# Fitting a helical minibinder to a RelE/ParE family toxin

A phenylalanine sits on a strand near the start of the target chain, beside helices that mix aliphatic side chains with charged ones. The target is a type II toxin-antitoxin system RelE/ParE family toxin from unclassified Bacteroides, and its partner is an 86-residue minibinder.

Target sequence: MTYRFSPQSKDDMDAIEKYYINIGNTQTGDHILESILSCVETLCSHPHLGHPEPMLREFPQGFRTFVDVPNYKIVYWLEEDIVKVATIFDCRQRPEKMYEIISWNNTWLCEPQVDKQYKYK

Starting binder sequence: MEEMLKEIAEAFLAILKFRLERVPKKELMKVYEEVTAPGSKVFEELIRENPGERELIEKYLILFRHAALKLLMAQIDKAQEEEERQ

The predicted pose of the binder on its target:
């Protein structure tokens, strides 16, 4: 399998790097990003290693999560032979924020906007 | 940063960039790990060309992981953008 990062997930990784640069701990940011990238490679070999995410069950993609480092979840789904990374979620946020992130990105992540077509929140 | 260490760093990053540009997206992370790992062929060549500097070169490569990671991420983004459009 191969991988694909959504625009949201690229922004999340950039934000992680910038945060750790700003607090003078670039090495920790680098380790986190390297771990995330290594984990995405692992998911390409073992795509079911993450678990179905209950908070996101209403979305038709079948989002899964995998905890990579103490504070981050890789939120992804599987489409054909592609591991699609939806967001790198900072678990220090409210869990409901994960749903909000996925819902806001629906037009890119879920083309067409299937969730609005069939269901309401 | 000393001129010799800077030249070694620039050579290392140039080699990494060269190899990353020649592989498909699915191989980028593998090439990154192979080039940046202690004991890689690139690493051993740098040590051979700079005898007596092994410990310094080893520590210096660790310090350059940030720059190497930025090269990797830039190449991943470039490859994906090419797949999506153009």
């Amino acid at each position: 399998m191969t991988y694909r990062f959504s625009p949201q997930s690229k922004d999340d990784m950039d934000a992680i790097e910038k945060y750790y640069i700003n607090i003078g701990n670039t090495q920790t940011g680098d380790h986190i990003l390297e771990s995330i990238l290594s984990c995405v490679e692992t998911l390409c070999s073992h795509p079911h290693l993450g678990h179905p995410e209950p908070m996101l069950r209403e979305f038709p993609q079948g989002f899964r999560t995998f905890v990579d480092v103490p504070n981050y979840k890789i939120v992804y789904w599987l489409e054909e032979d592609i591991v699609k990374v939806a967001t790198i979620f900072d678990c220090r946020q409210r869990p409901e924020k994960m749903y909000e992130i996925i819902s806001w990105n629906n037009t890119w992540l879920c083309e067409p906007q299937v969730d609005k077509q069939y269901k309401y929140k | 940063m000393e001129e010799m260490l800077k030249e070694i760093a620039e050579a290392f990053l140039a080699i990494l960039k060269f190899r990353l540009e020649r592989v498909p997206k699915k191989e980028l992370m593998k090439v990154y790990e192979e080039v940046t790992a202690p004991g890689s062929k690139v690493f051993e060549e740098l040590i051979r060309e700079n005898p007596g500097e092994r410990e310094l070169i080893e520590k210096y490569l660790i310090l350059f992981r940030h720059a190497a990671l930025k090269l990797l991420m830039a190449q991943i983004d470039k490859a994906q953008e090419e797949e999506e459009r153009q």

That phenylalanine is the target's F5. In the starting design, the binder's third helix meets it with I76 and Q80 and lies along the target's helices, while the second helix reaches target Y3, E34, L37 and E41. All structures and binding outcomes here are predicted rather than measured. Each candidate is made from the best design so far, called the reference, and compared with it.

## R65F

Carrying R65F, the binder is predicted to attach far less firmly. In the reference, R65 on the third helix forms a salt bridge with target E34. Phenylalanine has no charge to offer a carboxylate, which may explain the loss, but the candidate cannot be placed reliably on the target and its contacts are unknown. R65 stays.

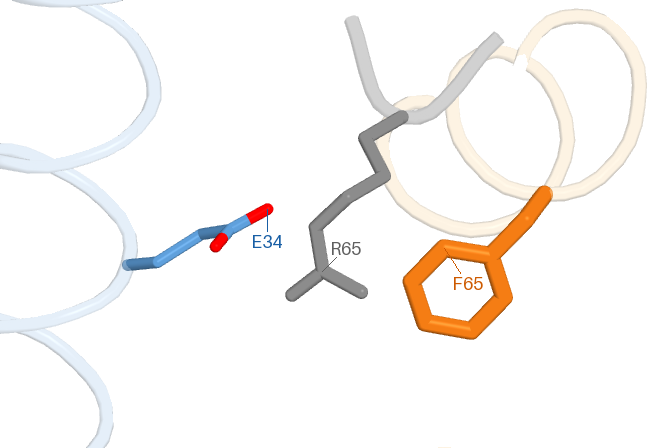
R65F near target E34, with the candidate laid onto the reference's pose; the old side chain is gray, the new one orange and the target residue blue. The close-ups each come from a single predicted structure, whose polar contacts are dashed; the text counts only contacts that most of the models share.

## Y32K/E83D

Computed scoring places Y32K/E83D far below the reference. Binder Y32, on the second helix, hydrogen-bonds to target E34, whereas E83 on the third only grazes target R4. Losing the tyrosine seems the likelier cause, although the substitutions are not separated and the candidate's binding position is uncertain. Neither is kept.

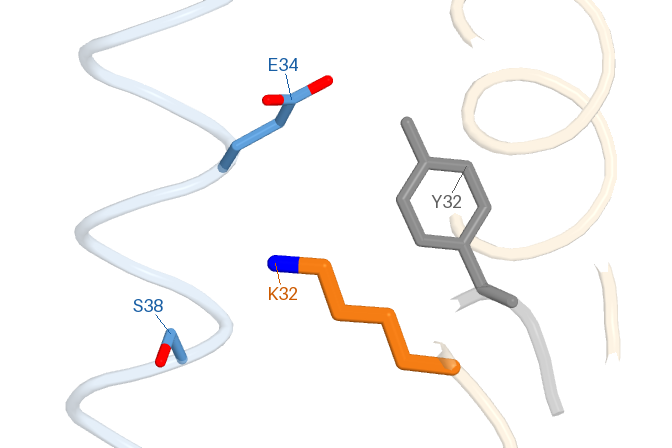
Y32K near target E34 and S38, with the candidate laid onto the reference's pose.

## L61M/I62H

In comparison to the reference, the binder carrying L61M/I62H shows a large gain in predicted affinity. Neither third-helix position previously holds a steady contact. M61 still has none, but H62 rests against target Q27. Elsewhere, binder I76 gains contact with target Y3, and binder H66 loses its backbone hydrogen bond to target D30.

A polar imidazole plausibly suits a glutamine neighbor better than isoleucine does, though an indirect contribution from M61 cannot be excluded. Both substitutions enter the new reference.

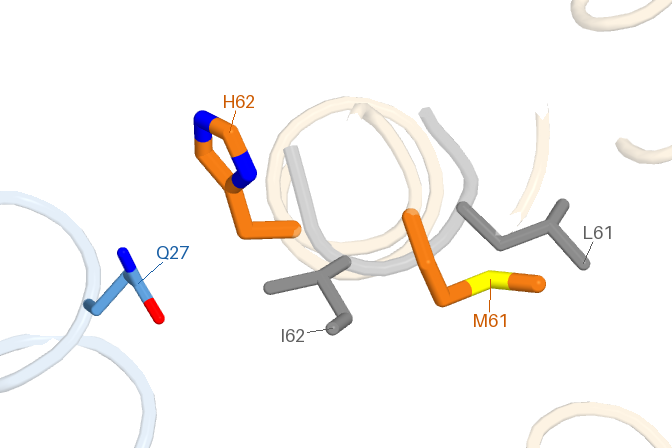
L61M/I62H near target Q27, with the previous binder laid onto the new pose.

## I76W

When I76W is introduced, predicted binding is greatly weakened. On the third helix, I76 nestles against target Y3, F5 and L37, spanning strand and helix. Tryptophan keeps the aromatic partners and adds a hydrogen bond to Y3, but loses L37. The broad, flat indole apparently fits this junction less well than a branched aliphatic group, and the reference keeps isoleucine.

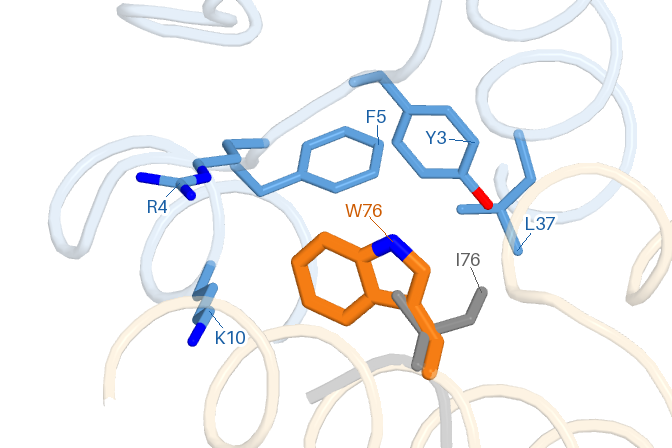
I76W among target Y3, R4, F5, K10 and L37.

## R65K/L69F

Due to R65K/L69F, the modelled interaction is severely undermined. Binder K65 preserves the salt bridge with target E34. One helical turn along, L69 lies against target D30, L33 and E34; phenylalanine there trades D30 for L37, which binder L72 now also touches. With the charge pair intact, suspicion falls on the bulkier ring, but the lysine may contribute. Both are set aside.

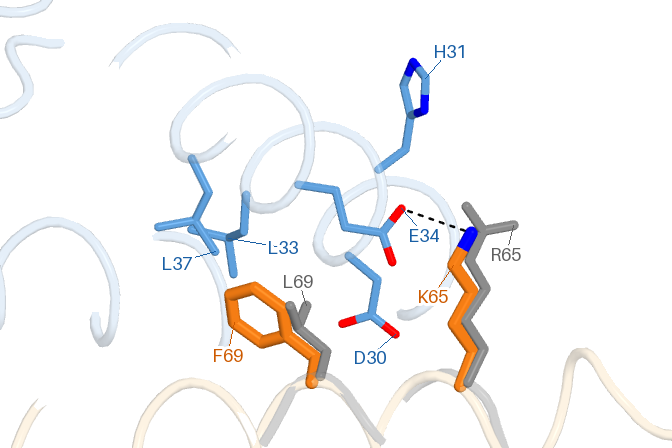
R65K/L69F beside target D30, H31, L33, E34 and L37.

## K26E

Computationally, the binder carrying K26E binds comparably to the reference. K26, on the second helix, only brushes target E41. Glutamate instead leans on target T2 and hydrogen-bonds to it, while binder K25 gains a backbone hydrogen bond to target Y3. These additions bring no evident benefit, perhaps because they replace similar bonds to water. The substitution is not carried forward.

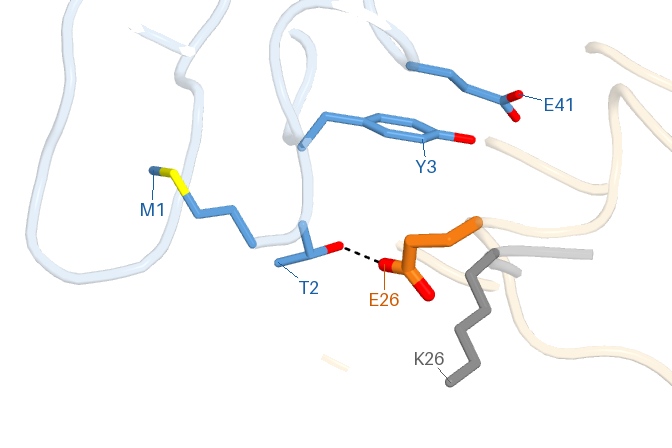
K26E near target M1, T2, Y3 and E41.

## E33R/R54K/D77F

Carrying E33R/R54K/D77F, the binder is expected to attach more firmly. On its second helix, E33 has no steady partner, whereas R33 forms a salt bridge with target E41. On its third, D77F gives up a salt bridge with target K10 but stays against that lysine and also reaches target F5 and M13. Binder position 54 has no lasting contact before or after.

The ring suits the aromatic and aliphatic groups around it, and the arginine complements an acidic neighbor. Either or both could account for the gain. This candidate becomes the reference.

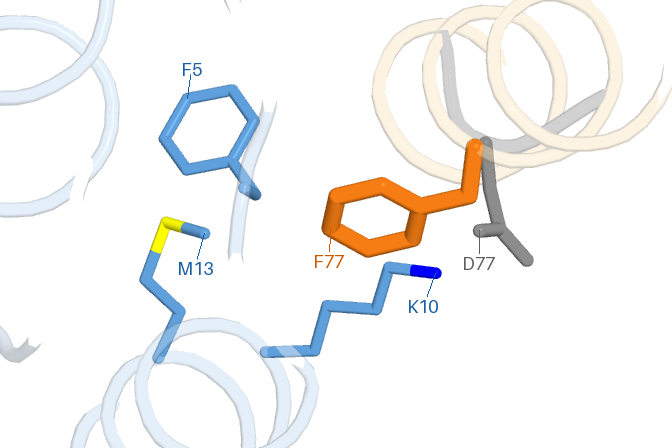
D77F beside target F5, K10 and M13.

## I76V/Q80S

Predicted binding puts I76V/Q80S far below the reference. Both third-helix side chains become shorter. Valine retains target Y3 and F5 but loses L37. Serine keeps glutamine's contact with target R4 and its hydrogen bond to the F5 backbone, yet no longer packs against F5. Binder L72 and M73 pick up target L37 and L33, respectively, apparently without making up for the thinner packing. The pair is dropped.

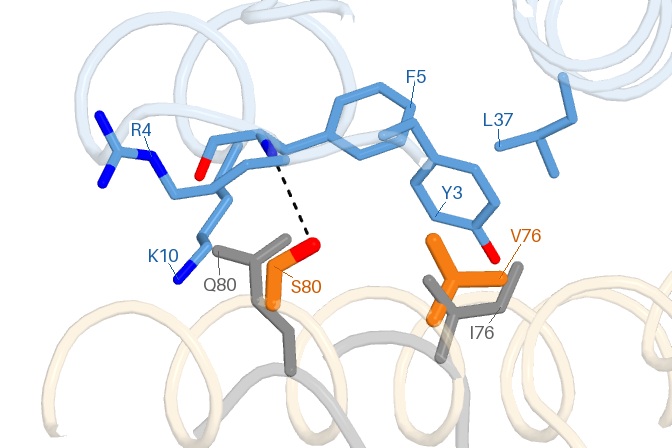
I76V/Q80S among target Y3, R4, F5, K10 and L37.

## Y32H/L69A/F77A

Compared with the reference, Y32H/L69A/F77A shows a large loss of predicted affinity. H32 lacks the tyrosine's hydrogen bond and packing with target E34. A69 loses the leucine's hold on target D30, L33 and E34, and A77 leaves target F5 and M13, scarcely reaching K10.

Binder K25 and M29 gain contacts on the target's strand, but the removal of so much side-chain surface probably outweighs them. The cost cannot be divided among the substitutions, and none is retained.

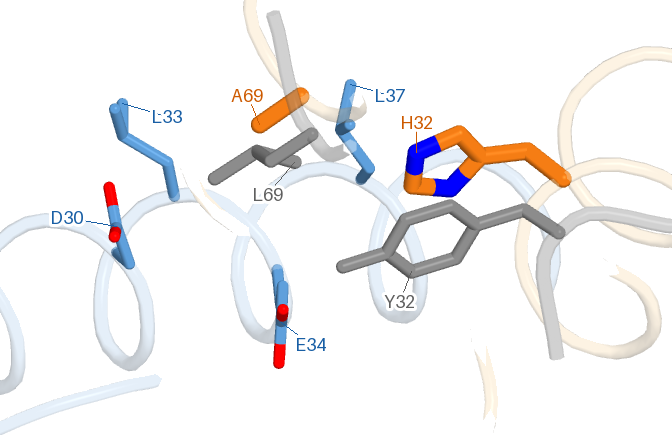
Y32H and L69A near target D30, L33, E34 and L37.

## L69Y/Q80Y

When L69Y/Q80Y enters the reference, modelled binding is sharply weakened. Binder Y69 touches target L33 and L37, giving up D30 and E34. Binder Y80 keeps target R4 but loses both the packing and the hydrogen bond at F5.

The disturbance spreads: binder I76 loses target L37, F77 loses target M13, and K25 approaches the like charge of target R4. Despite some new contacts from binder M29 and H66, the rings seem to unsettle the third helix's fit. The reference stands.

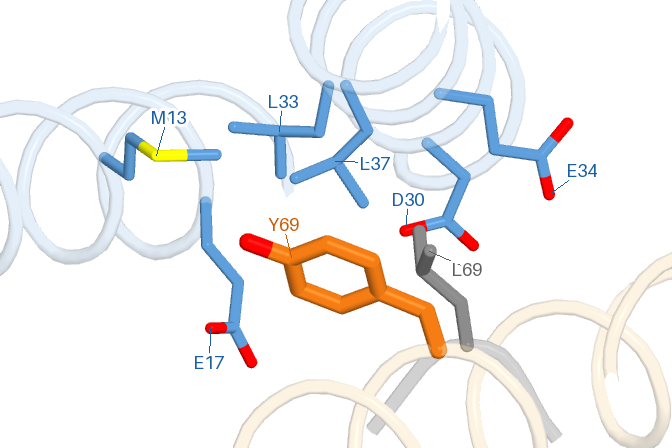
L69Y among target M13, E17, D30, L33, E34 and L37.

## R65Q/K70R/E84D

With R65Q/K70R/E84D, the predicted interaction is undermined. All three lie on the third helix. R65 only skims target E34 in this reference, and glutamine makes no steady contact. R70 keeps the lysine's salt bridge with target E17 but loses its packing there. D84 turns a marginal contact with target R4 into a salt bridge. That extra charge pair may not repay the losses, although the contacts identify no single cause. None is adopted.

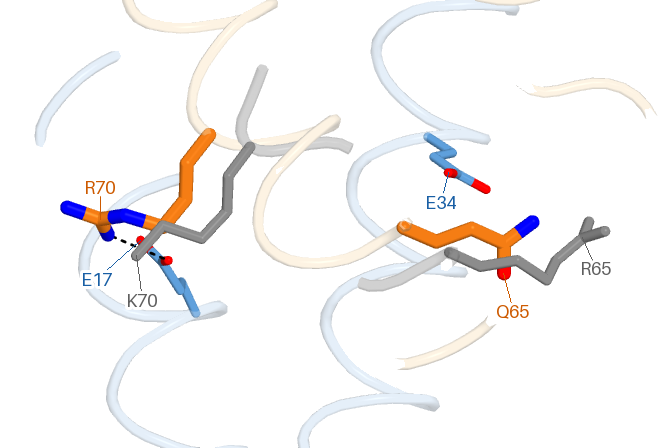
R65Q and K70R with target E17 and E34.

## F77Y/Q80L

Computationally, F77Y/Q80L binds much less favorably than the reference. Tyrosine keeps target K10 and M13 but loses F5. Leucine stays against target R4, but has no amide to bond with the F5 backbone and also loses the packing there. Binder I76 parts from F5 too, and binder H66 from target E17. This broad retreat from F5 is a plausible explanation, and both substitutions are discarded.

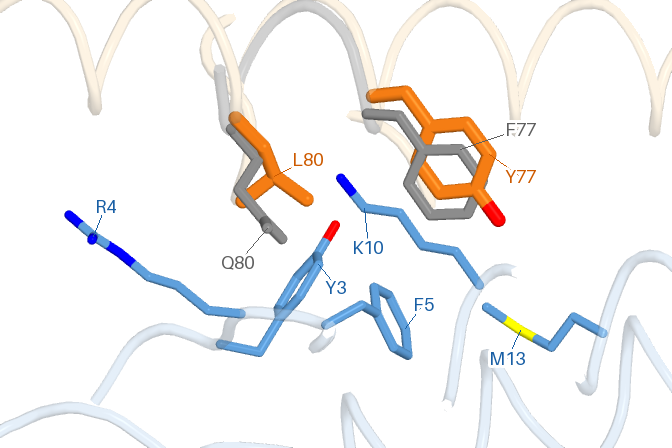
F77Y/Q80L beside target Y3, R4, F5, K10 and M13.

## H62S/L69H

Carrying H62S/L69H, the binder is predicted to hold the target far less firmly. Serine replaces the histidine's packing on target Q27 with glancing contacts, and H69 retains only target L33 from the leucine's partners. Binder L72 and M73 gain target L37, while F77 loses target M13. A shortened side chain and a polar ring in place of leucine could each be costly. The reference is unchanged.

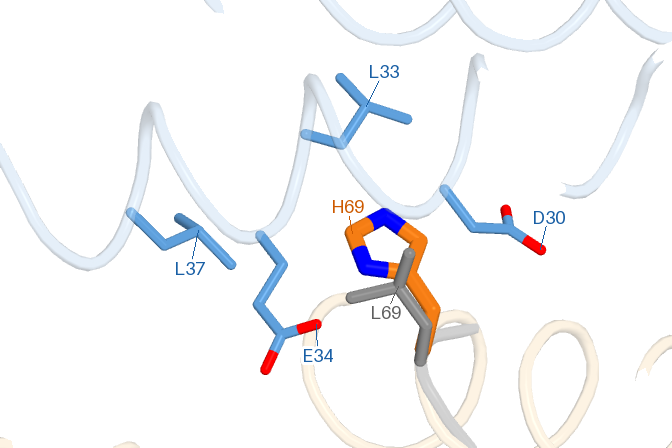
L69H near target D30, L33, E34 and L37.

## Q80D

Computed scoring places Q80D below the reference. Aspartate preserves the contact with target R4 and a hydrogen bond to the backbone of target F5, but loses the packing against F5. Since nothing else is substituted, this suggests that glutamine's reach matters alongside its hydrogen bonding, even when the alternative puts a negative charge beside an arginine. Q80 stays.

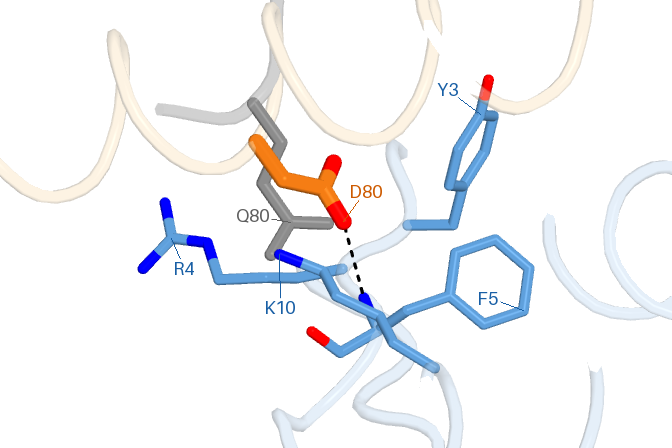
Q80D beside target Y3, R4, F5 and K10.

## Q80W

Relative to the reference, the binder carrying Q80W shows a large loss of computed affinity. Tryptophan also keeps target R4 and a hydrogen bond to the F5 backbone while losing the packing on F5. In addition, binder F77 loses target M13, though K25 gains a backbone hydrogen bond to target Y3. Bulk apparently cannot reproduce glutamine's fit and may disturb the neighboring ring. The substitution is rejected.

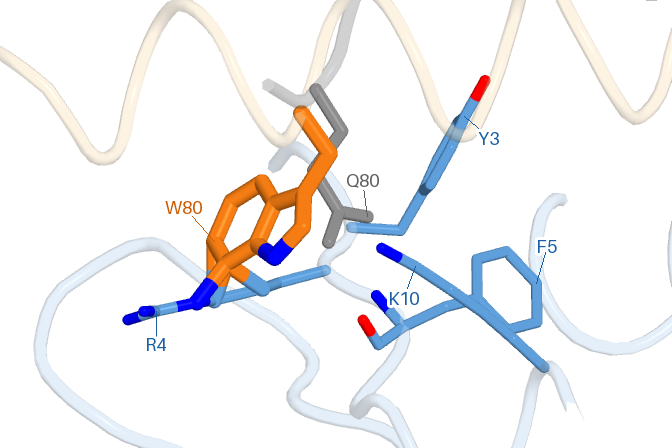
Q80W beside target Y3, R4, F5 and K10.

## S40D

When S40D is introduced, predicted binding is improved. Neither serine nor aspartate at this second-helix position makes steady contact with the target. Elsewhere, binder M29 gains packing against target S38, and binder H62 gains a hydrogen bond to target Q27. The effect is presumably indirect, and the contacts do not show how it arises. S40D is carried forward.

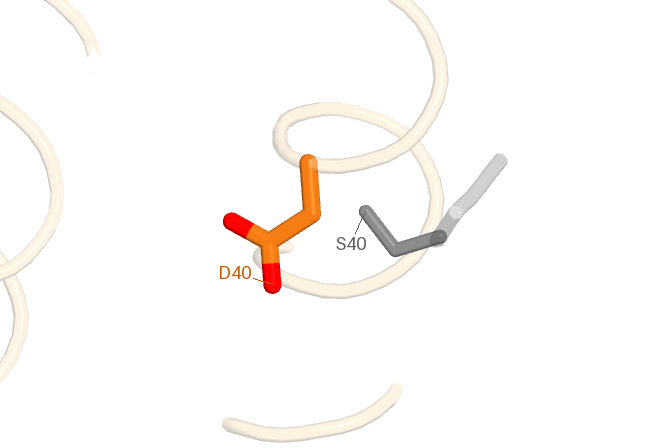
S40D with the previous binder laid onto the new pose and no target residue close enough to be drawn.

## The resulting design: E33R/S40D/R54K/L61M/I62H/D77F

The S40D candidate is the best design overall. It is predicted to bind far better than the starting design, and its interface is modelled with confidence.

Final binder sequence: MEEMLKEIAEAFLAILKFRLERVPKKELMKVYREVTAPGDKVFEELIRENPGEKELIEKYMHLFRHAALKLLMAQIFKAQEEEERQ

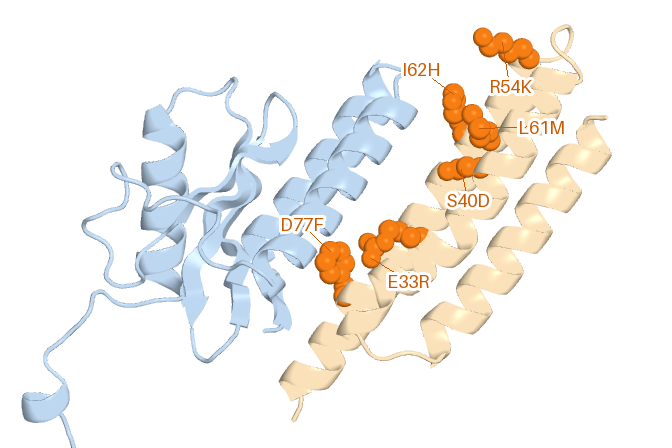
The whole final complex, with the target pale blue, the binder pale orange and side chains that differ from the start as orange spheres.

## What the target wants from a binder

The predictions favor closely fitted nonpolar side chains along the binder's third helix: leucine at 69 against target D30, L33 and E34, isoleucine at 76 across target Y3, F5 and L37, and phenylalanine at 77 among target F5, K10 and M13. At binder position 80 they favor glutamine, the only residue tried that both packs against F5 and hydrogen-bonds to its backbone. Single substitutions support the choices at 76 and 80, while those at 69 and 77 rest on combined changes.

Around this core, the favored design pairs binder R33, R65 and K70 with target E41, E34 and E17, respectively. Binder Y32, H62 and H66 supply hydrogen bonds to target E34, Q27 and D30. On the second helix, K25 holds target Y3, M29 covers target L37, S38 and E41, and aspartate is favored over serine at 40 despite having no steady partner.

The predictions argue against tryptophan at binder positions 76 and 80, aspartate at 80 and phenylalanine at 65. Less directly, they disfavor rings at 69, smaller side chains in the core and replacement of Y32. An added hydrogen bond or salt bridge is not expected to pay when it comes with a loss of close packing.